Designing a minibinder against a gluconate 2-dehydrogenase subunit 3 family protein

Let us begin with a tyrosine. It sits on a helix of our target, a gluconate 2-dehydrogenase subunit 3 family protein, and offers a binder both an aromatic ring to lean on and a hydroxyl for hydrogen bonding.

Here is the target: MSSTMSALFDECQLRCLAALLDTLIPPDDFPGAWDAGVGDYLQRQLQGDLADLGSSYHDFLRCLDAAARHLHKRDFADLALDARSELLHKVENHQITASWMLEPGKFFPKIVEHCGEGYYSDPGNGGNREGIAWQMIGFEVRG

And here is our starting minibinder, 64 residues long: MEEIKEMIKELVEEMKGRSAQEGLRLANEAIKKMAEKAKSPSDFAEVIKTILLIFKILYSDSNR

Backbone model:
Amino acid sequence: MSSTMSALFDECQLRCLAALLDTLIPPDDFPGAWDAGVGDYLQRQLQGDLADLGSSYHDFLRCLDAAARHLHKRDFADLALDARSELLHKVENHQITASWMLEPGKFFPKIVEHCGEGYYSDPGNGGNREGIAWQMIGFEVRG
Amino acid sequence: MEEIKEMIKELVEEMKGRSAQEGLRLANEAIKKMAEKAKSPSDFAEVIKTILLIFKILYSDSNR
Repeated sequence: MSSTMSALFDECQLRCLAALLDTLIPPDDFPGAWDAGVGDYLQRQLQGDLADLGSSYHDFLRCLDAAARHLHKRDFADLALDARSELLHKVENHQITASWMLEPGKFFPKIVEHCGEGYYSDPGNGGNREGIAWQMIGFEVRG
Repeated sequence: MEEIKEMIKELVEEMKGRSAQEGLRLANEAIKKMAEKAKSPSDFAEVIKTILLIFKILYSDSNR
């Protein structure tokens, strides 16, 4: 039972979060943000240093699903990459609003920052699994 | 080392006026190119730290 993830995000929110992170850093020759552990990184940060942002993350993910359903009749996670990316551009351009979060575009840059931090920072924080940054330069982790 | 510093300056100019999503894409592409020129993992780690700080300054609200 993933009670830690359930304590902060439900299953639908986790699906949305994974798709959001993989839109920001998609898989290519290297893992995307979700497989790199950025979700675990955020879980730890939202229970610690970023605890004040938990409700904002919750509200933002709800905005993404609401917008995706309105524009495409599908959850955000069910959209193709191009459609997800375009929706995020609408968020950044302040074209998405909801009664529970009037300005998701003001919060979104923090999410992007956290995603980059989770992807490239110290693996001990849950992200950057297997030293992804070292893989980019051909450095191998040796035991 | 000198090439990487110039690449960072160019990246900063490209990121200015861009959205956070576009800025992250530009940064990720630049990091891959800088990785080809990095001489050691510690040099590359400093590059990443610098770029993440620049990203925070350019796109994150300084007031938090």

Every structure and every effect on binding here is computed, not measured.

The binder meets the target mainly through its second and third helices. Its N28 hydrogen-bonds to that tyrosine, Y120, while its I31 and I48 rest against it. Toward one end, binder Q21 reaches target S85, H89 and E92; toward the other, binder F44 lies on target I137. Both chains have an L24, so we will keep them apart. Each round applies one or more mutations to the running best.

Round 1. We begin with L24I+I31F, and predicted binding is weaker. In the starting design's second helix, binder L24 touches the target's L24, I25 and V112, and binder I31 touches target Y120. The variant has no reliable placement, so its contacts are unknown. Branching near the backbone at 24 or a bulky ring at 31 may spoil the fit, but we cannot separate the two.

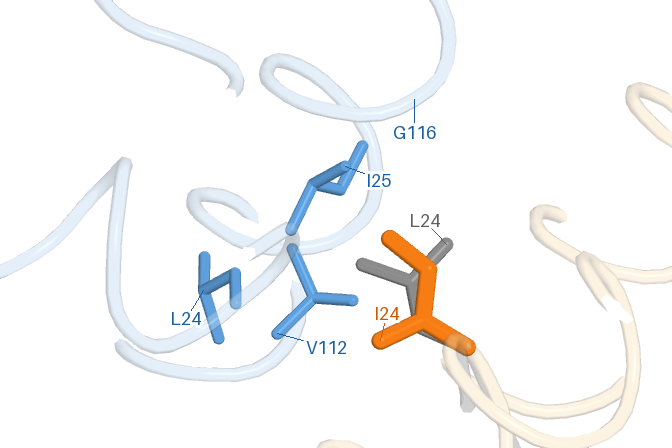
Binder mutation L24I beside target L24, I25 and V112, with the old side chain gray, the new one orange and target residues blue. In every panel, a dashed line is a polar contact in that particular model; the discussion ignores those that don't recur across predictions.

Round 2. L24A+F44Y is predicted to be damaging. Alanine removes most of the side chain that meets target L24, I25 and V112, while tyrosine adds a hydroxyl to the third-helix ring lying on target I137. Either could plausibly cost nonpolar packing, though the modelled complex is too uncertain to show it.

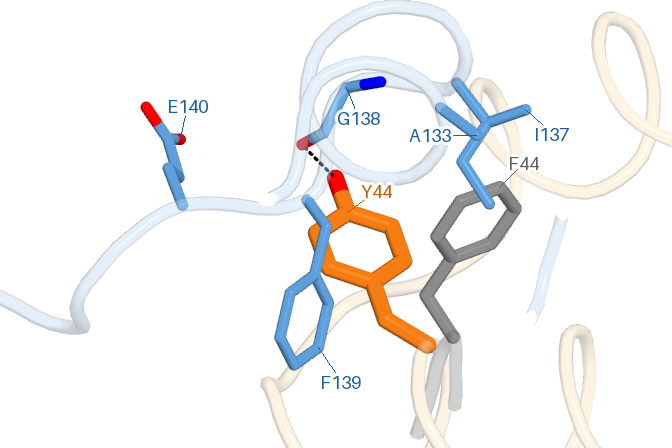
Binder mutation F44Y with target A133, I137 and F139.

Round 3. For N28R+L52R, the predicted effect is negative. Binder N28 supplies the hydrogen bond to target Y120, and binder L52 lies against target G116 and E117. You might expect arginine to welcome that glutamate, but no trustworthy pose emerges. Perhaps two long, charged side chains are hard to house where the helices come so close.

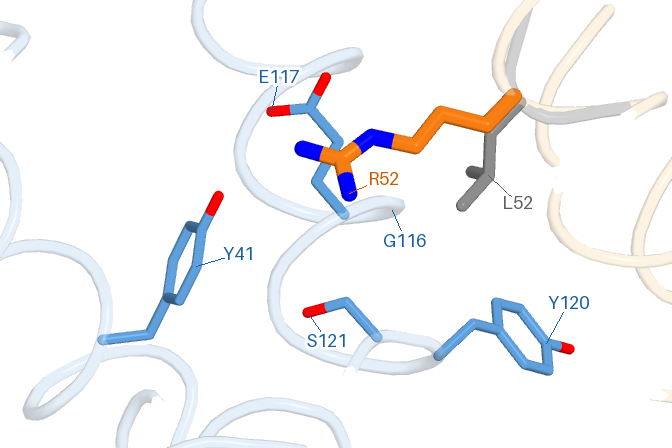
Binder mutation L52R, laid onto the earlier design's pose, near target G116, E117 and Y120.

Round 4. F44I, on its own, is inferior by the score. The binder gives up its aromatic contact with target I137, and where the isoleucine ends up is uncertain. Both side chains are hydrophobic, which suggests that shape or reach matters here. The starting design remains the running best.

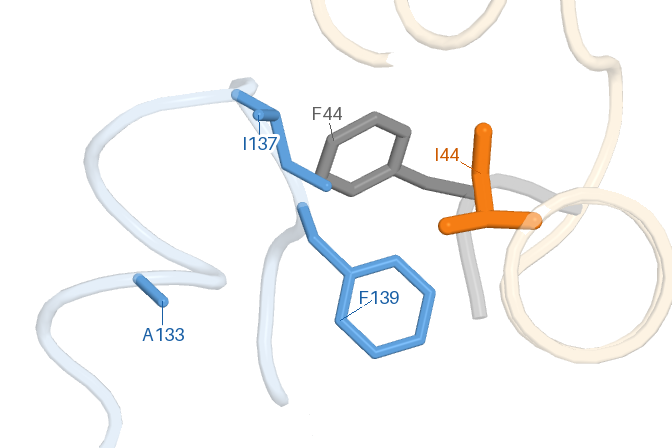
Binder mutation F44I next to target A133, I137 and F139.

Round 5. L24F is predicted to be advantageous, and it becomes the running best. The binder's phenylalanine keeps the leucine's contacts with target L24, I25 and V112 and also reaches G116. Glycine has no side chain, so the ring probably fills space that leucine leaves open. Nearby, binder Q21 gains a hydrogen bond to the backbone of target S85, while binder A20 loses touch with target V112.

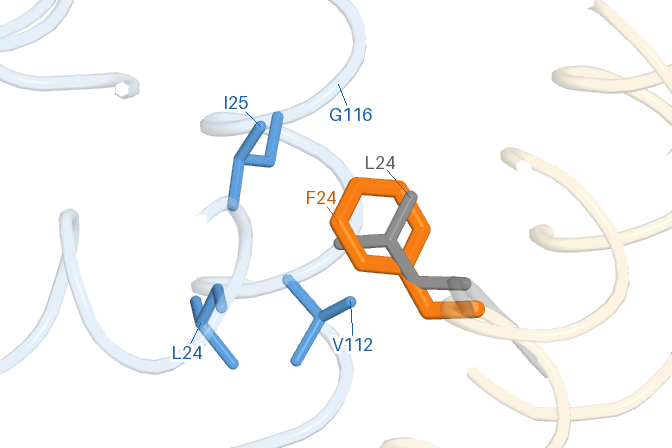
Binder mutation L24F among target L24, I25, V112 and G116.

Round 6. With Q21R, predicted binding is much weaker. Binder Q21, near the start of the second helix, hydrogen-bonds to target S85 and H89, nestles against L88, H89 and F108, and bonds through its backbone to E92. The arginine variant cannot be placed with confidence. A longer, charged side chain is likely a poor match for such close surroundings.

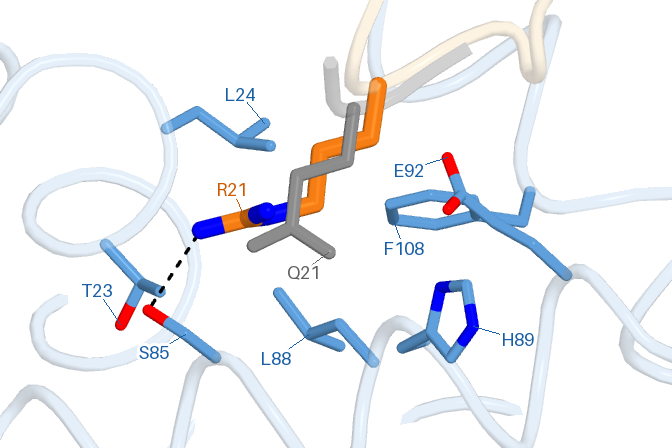
Binder mutation Q21R with target S85, L88, H89, E92 and F108.

Round 7. Next comes S60V, and the predicted effect is positive, so we carry it forward. Late in the third helix, the serine's hydrogen bond to target E113 gives way to valine packing against the same residue. Binder S19 also loses its hydrogen bond to target E92. Remember that glutamate has a nonpolar stem: covering it may be worth more than a hydrogen bond that competes with water.

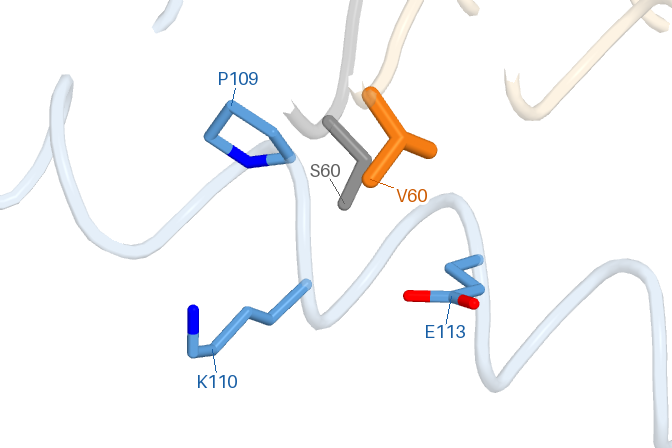
Binder mutation S60V alongside target P109, K110 and E113.

Round 8. F44I, now on the design carrying L24F+S60V, is predicted to be damaging. This time we can compare contacts: phenylalanine touches target A133 and I137, whereas isoleucine keeps only I137. Elsewhere, binder Q21 gains a hydrogen bond to target E92 but loses packing with S85, and binder K32 parts from target F30. Isoleucine seems to cover this patch less well, and F44 stays.

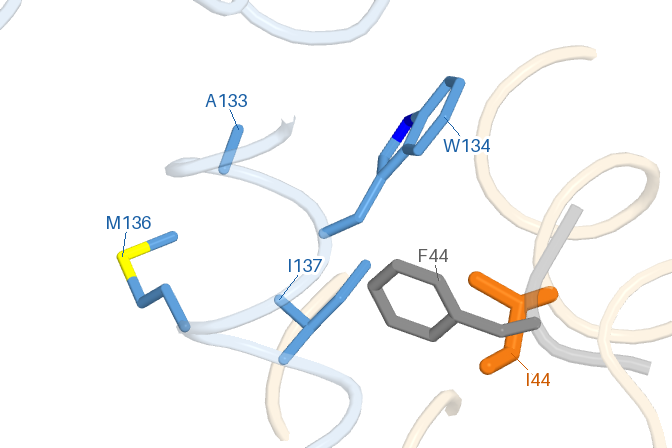
Binder mutation F44I near target A133, W134, M136 and I137.

Round 9. L52Y+V60N is far inferior by the score. In the running best, binder L52 fits against target G116 and Y120, and binder V60 against target E113. The variant yields no dependable structure. Tyrosine may crowd the centre of the interface, and asparagine may forfeit the valine's nonpolar contact, but neither can be singled out.

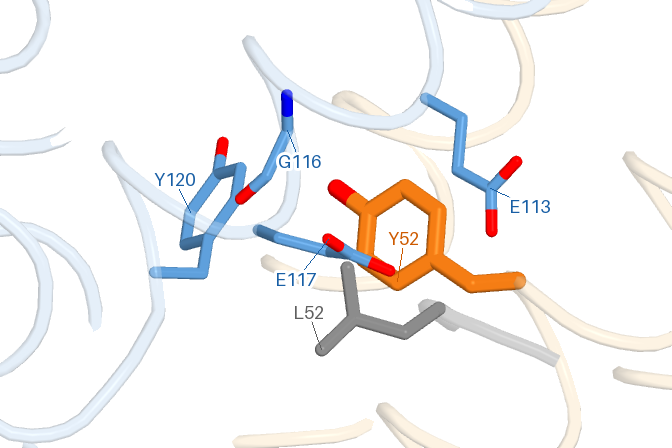
Binder mutation L52Y facing target E113, G116, E117 and Y120.

Round 10. F55L+V60F has a strongly negative predicted effect. Beforehand, binder F55 only grazes target V112 and Y120, while binder V60 rests on target E113; afterwards, the pose is unresolved. The ring at 55 might support the binder's own fold, or a ring at 60 might be too large. The contacts do not decide between these.

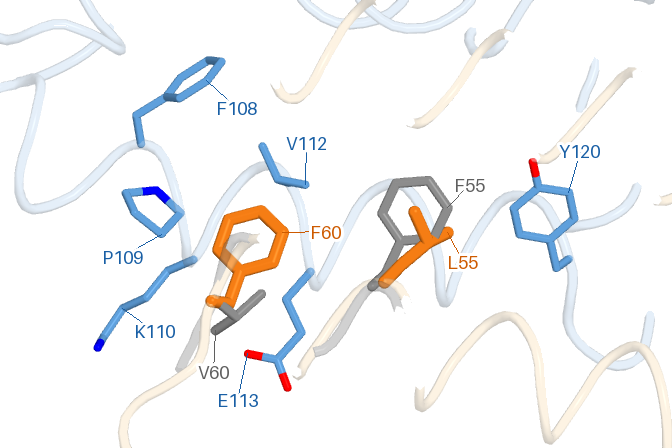
Binder mutations F55L+V60F, laid onto the earlier design's pose, with target P109, K110, V112, E113 and Y120.

Round 11. Q21D is predicted to be severely damaging. The glutamine hydrogen-bonds to both the side chain and the backbone of target S85, while lying against target L24, L88 and H89. Aspartate gives no credible pose. It is shorter, and it would bring a negative charge into a partly nonpolar site near target E92. Together with the arginine result, this suggests that charge of either sign is unwelcome.

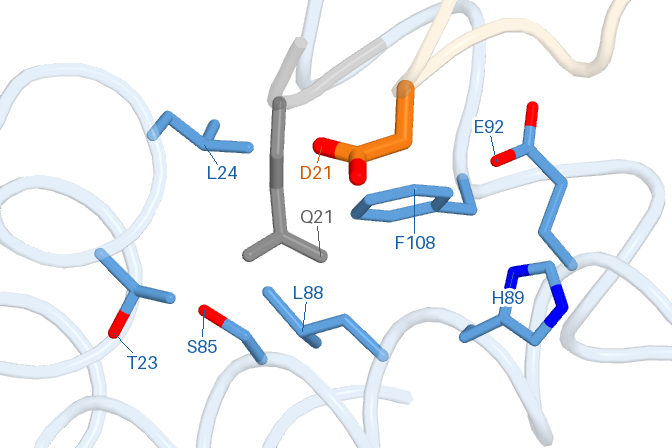
Binder mutation Q21D amid target L24, S85, L88, H89 and E92.

Round 12. With S19G+Q21L, predicted binding is stronger, and both mutations join the running best. Leucine gives up the glutamine's hydrogen bonds to target S85, but sits against target L24, S85, H89 and F108, with a backbone hydrogen bond to E92. Binder position 19, in a loop, only brushes the target before and after. Meanwhile, binder R25 gains hydrogen bonds to target S85 and the backbone of T23, binder E22 meets target H89, and binder K32 loses target F30. Plausibly, leucine does the packing while R25 takes over the polar work, though the glycine may contribute too.

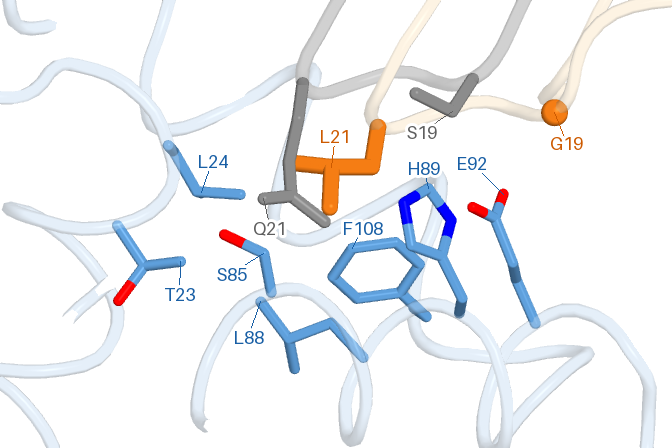
Binder mutations S19G+Q21L with target T23, L24, S85, H89, E92 and F108.

Round 13. K32R is predicted to be tolerated, with essentially no change. From the second helix, either side chain forms a salt bridge with target D28. Arginine also lies against target M136 and I137, but this brings no evident benefit. The positive charge seems to be what counts, and we keep K32.

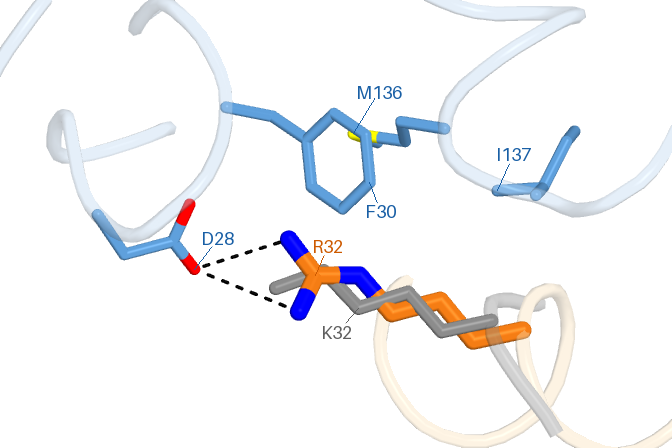
Binder mutation K32R beside target D28, F30, M136 and I137.

Round 14. R25K+I31M is inferior by the score. Binder R25 bridges target S85 and the backbone of T23, whereas lysine holds only T23, and binder L21 also loses contact with target S85. Methionine at 31 meets target Y120, as isoleucine does. Arginine's forked tip is better suited to holding two partners, which may explain the loss, but the methionine could share the blame.

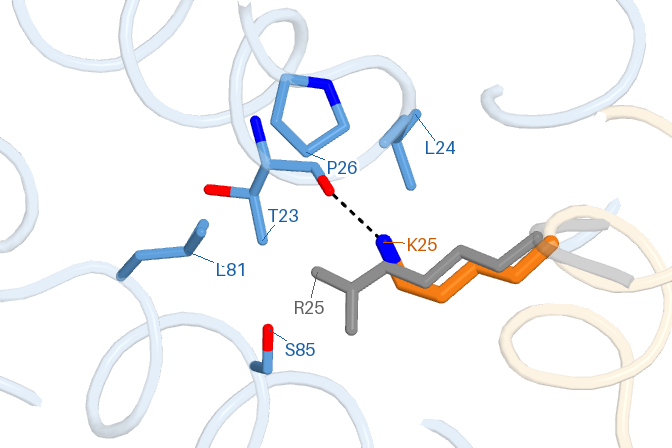
Binder mutation R25K near target T23, L81 and S85.

Round 15. For P41K, the predicted effect is neutral. The proline, at the start of the third helix, rests on target F139, while lysine only skims target W134 and I137. Since that contact can go at no apparent cost, this edge position probably carries little of the interface. The running best keeps its proline.

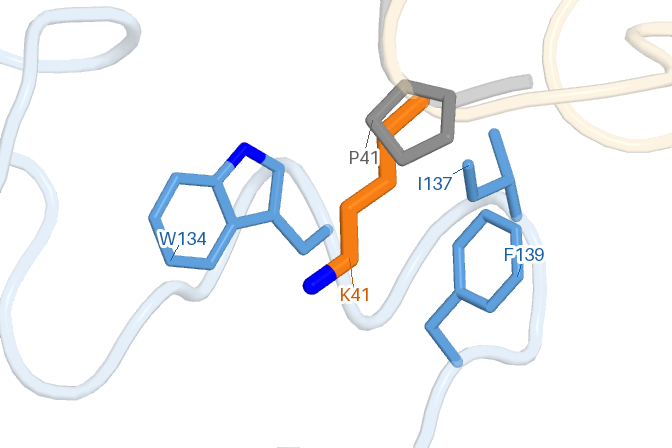
Binder mutation P41K with target W134, I137 and F139.

Round 16. E22Y+F44L leaves predicted binding about the same, and is not carried forward. Binder E22 leans on target H89, whereas tyrosine makes only glancing contact with S85. At 44, leucine keeps target I137 and trades W134 for F139. Binder L21 loses target H89, and binder L52 loses target E117. So an aromatic ring may not be essential at 44, although the two mutations could be offsetting each other.

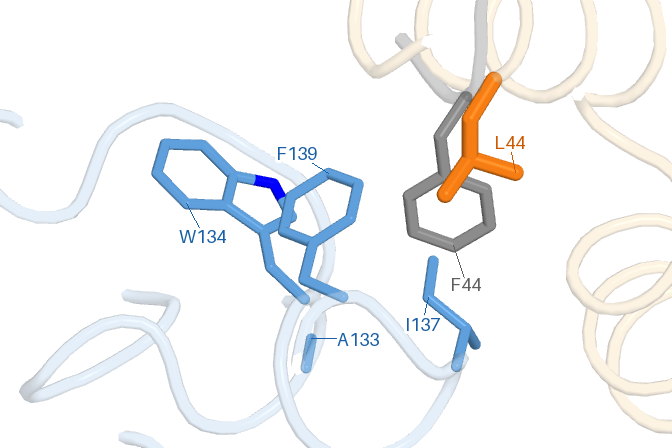
Binder mutation F44L against target A133, W134, I137 and F139.

Round 17. A20P+V47A is superior by the score and becomes the running best. Binder A20 touches target F108 and P109 and makes a backbone hydrogen bond to E92. Proline, which has no backbone NH, loses that bond but packs against all three. It also suits the first turn of a helix and may stiffen this one. Binder position 47 has no consistent target contact as valine or alanine, yet it could act through the fold, so the credit belongs to the pair.

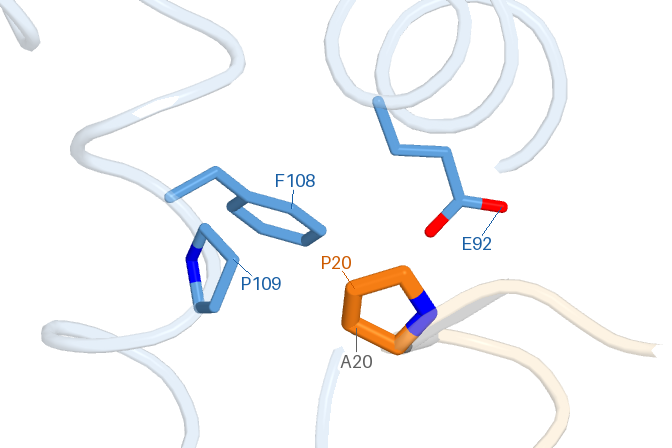
Binder mutation A20P next to target E92, F108 and P109.

That gives us the best design overall, carrying S19G+A20P+Q21L+L24F+V47A+S60V. Its predicted binding is far stronger than the starting design's, and its interface is modelled with confidence.

Here is its sequence: MEEIKEMIKELVEEMKGRGPLEGFRLANEAIKKMAEKAKSPSDFAEAIKTILLIFKILYVDSNR

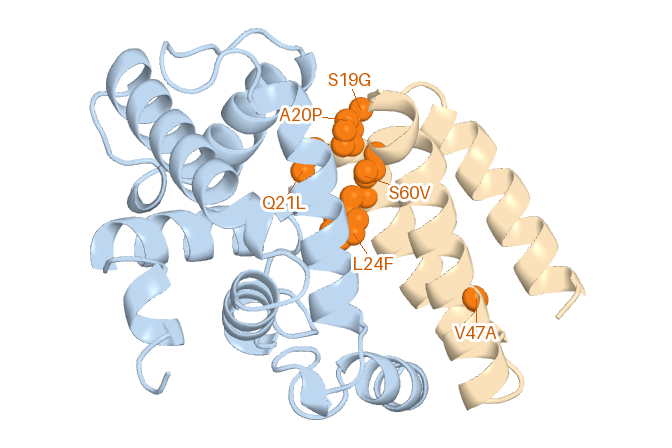
The whole final complex, with the target pale blue, the binder pale orange and side chains that differ from the start as orange spheres.

So what does this target want from a binder? The predictions favor well-fitted nonpolar side chains at the start of the second helix. The clearest case is phenylalanine at binder position 24, spanning target L24, I25, V112 and G116. Leucine at 21 and proline at 20, both against target F108, are also favored, though each arrives with a partner mutation. On the third helix, the predictions favor valine at 60 against target E113, and phenylalanine at 44 against target I137, where leucine may also serve.

Around the target's Y120, the favored design keeps a hydrogen bond from binder N28 and aliphatic packing from I31 and I48, with L52 close by on target G116 and E117. It also keeps arginine at 25, bridging target T23 and S85, and a positive charge at 32 for target D28, where lysine and arginine do about equally well.

What the predictions most clearly disfavor is a charged residue at binder position 21, followed by isoleucine at 44. With less certainty, because the evidence comes from paired mutations, they also warn against alanine or isoleucine at 24, arginine or tyrosine at 52, and asparagine or phenylalanine at 60. Overall, they favor matching each nonpolar patch in size and shape while keeping partners for the polar groups beside it.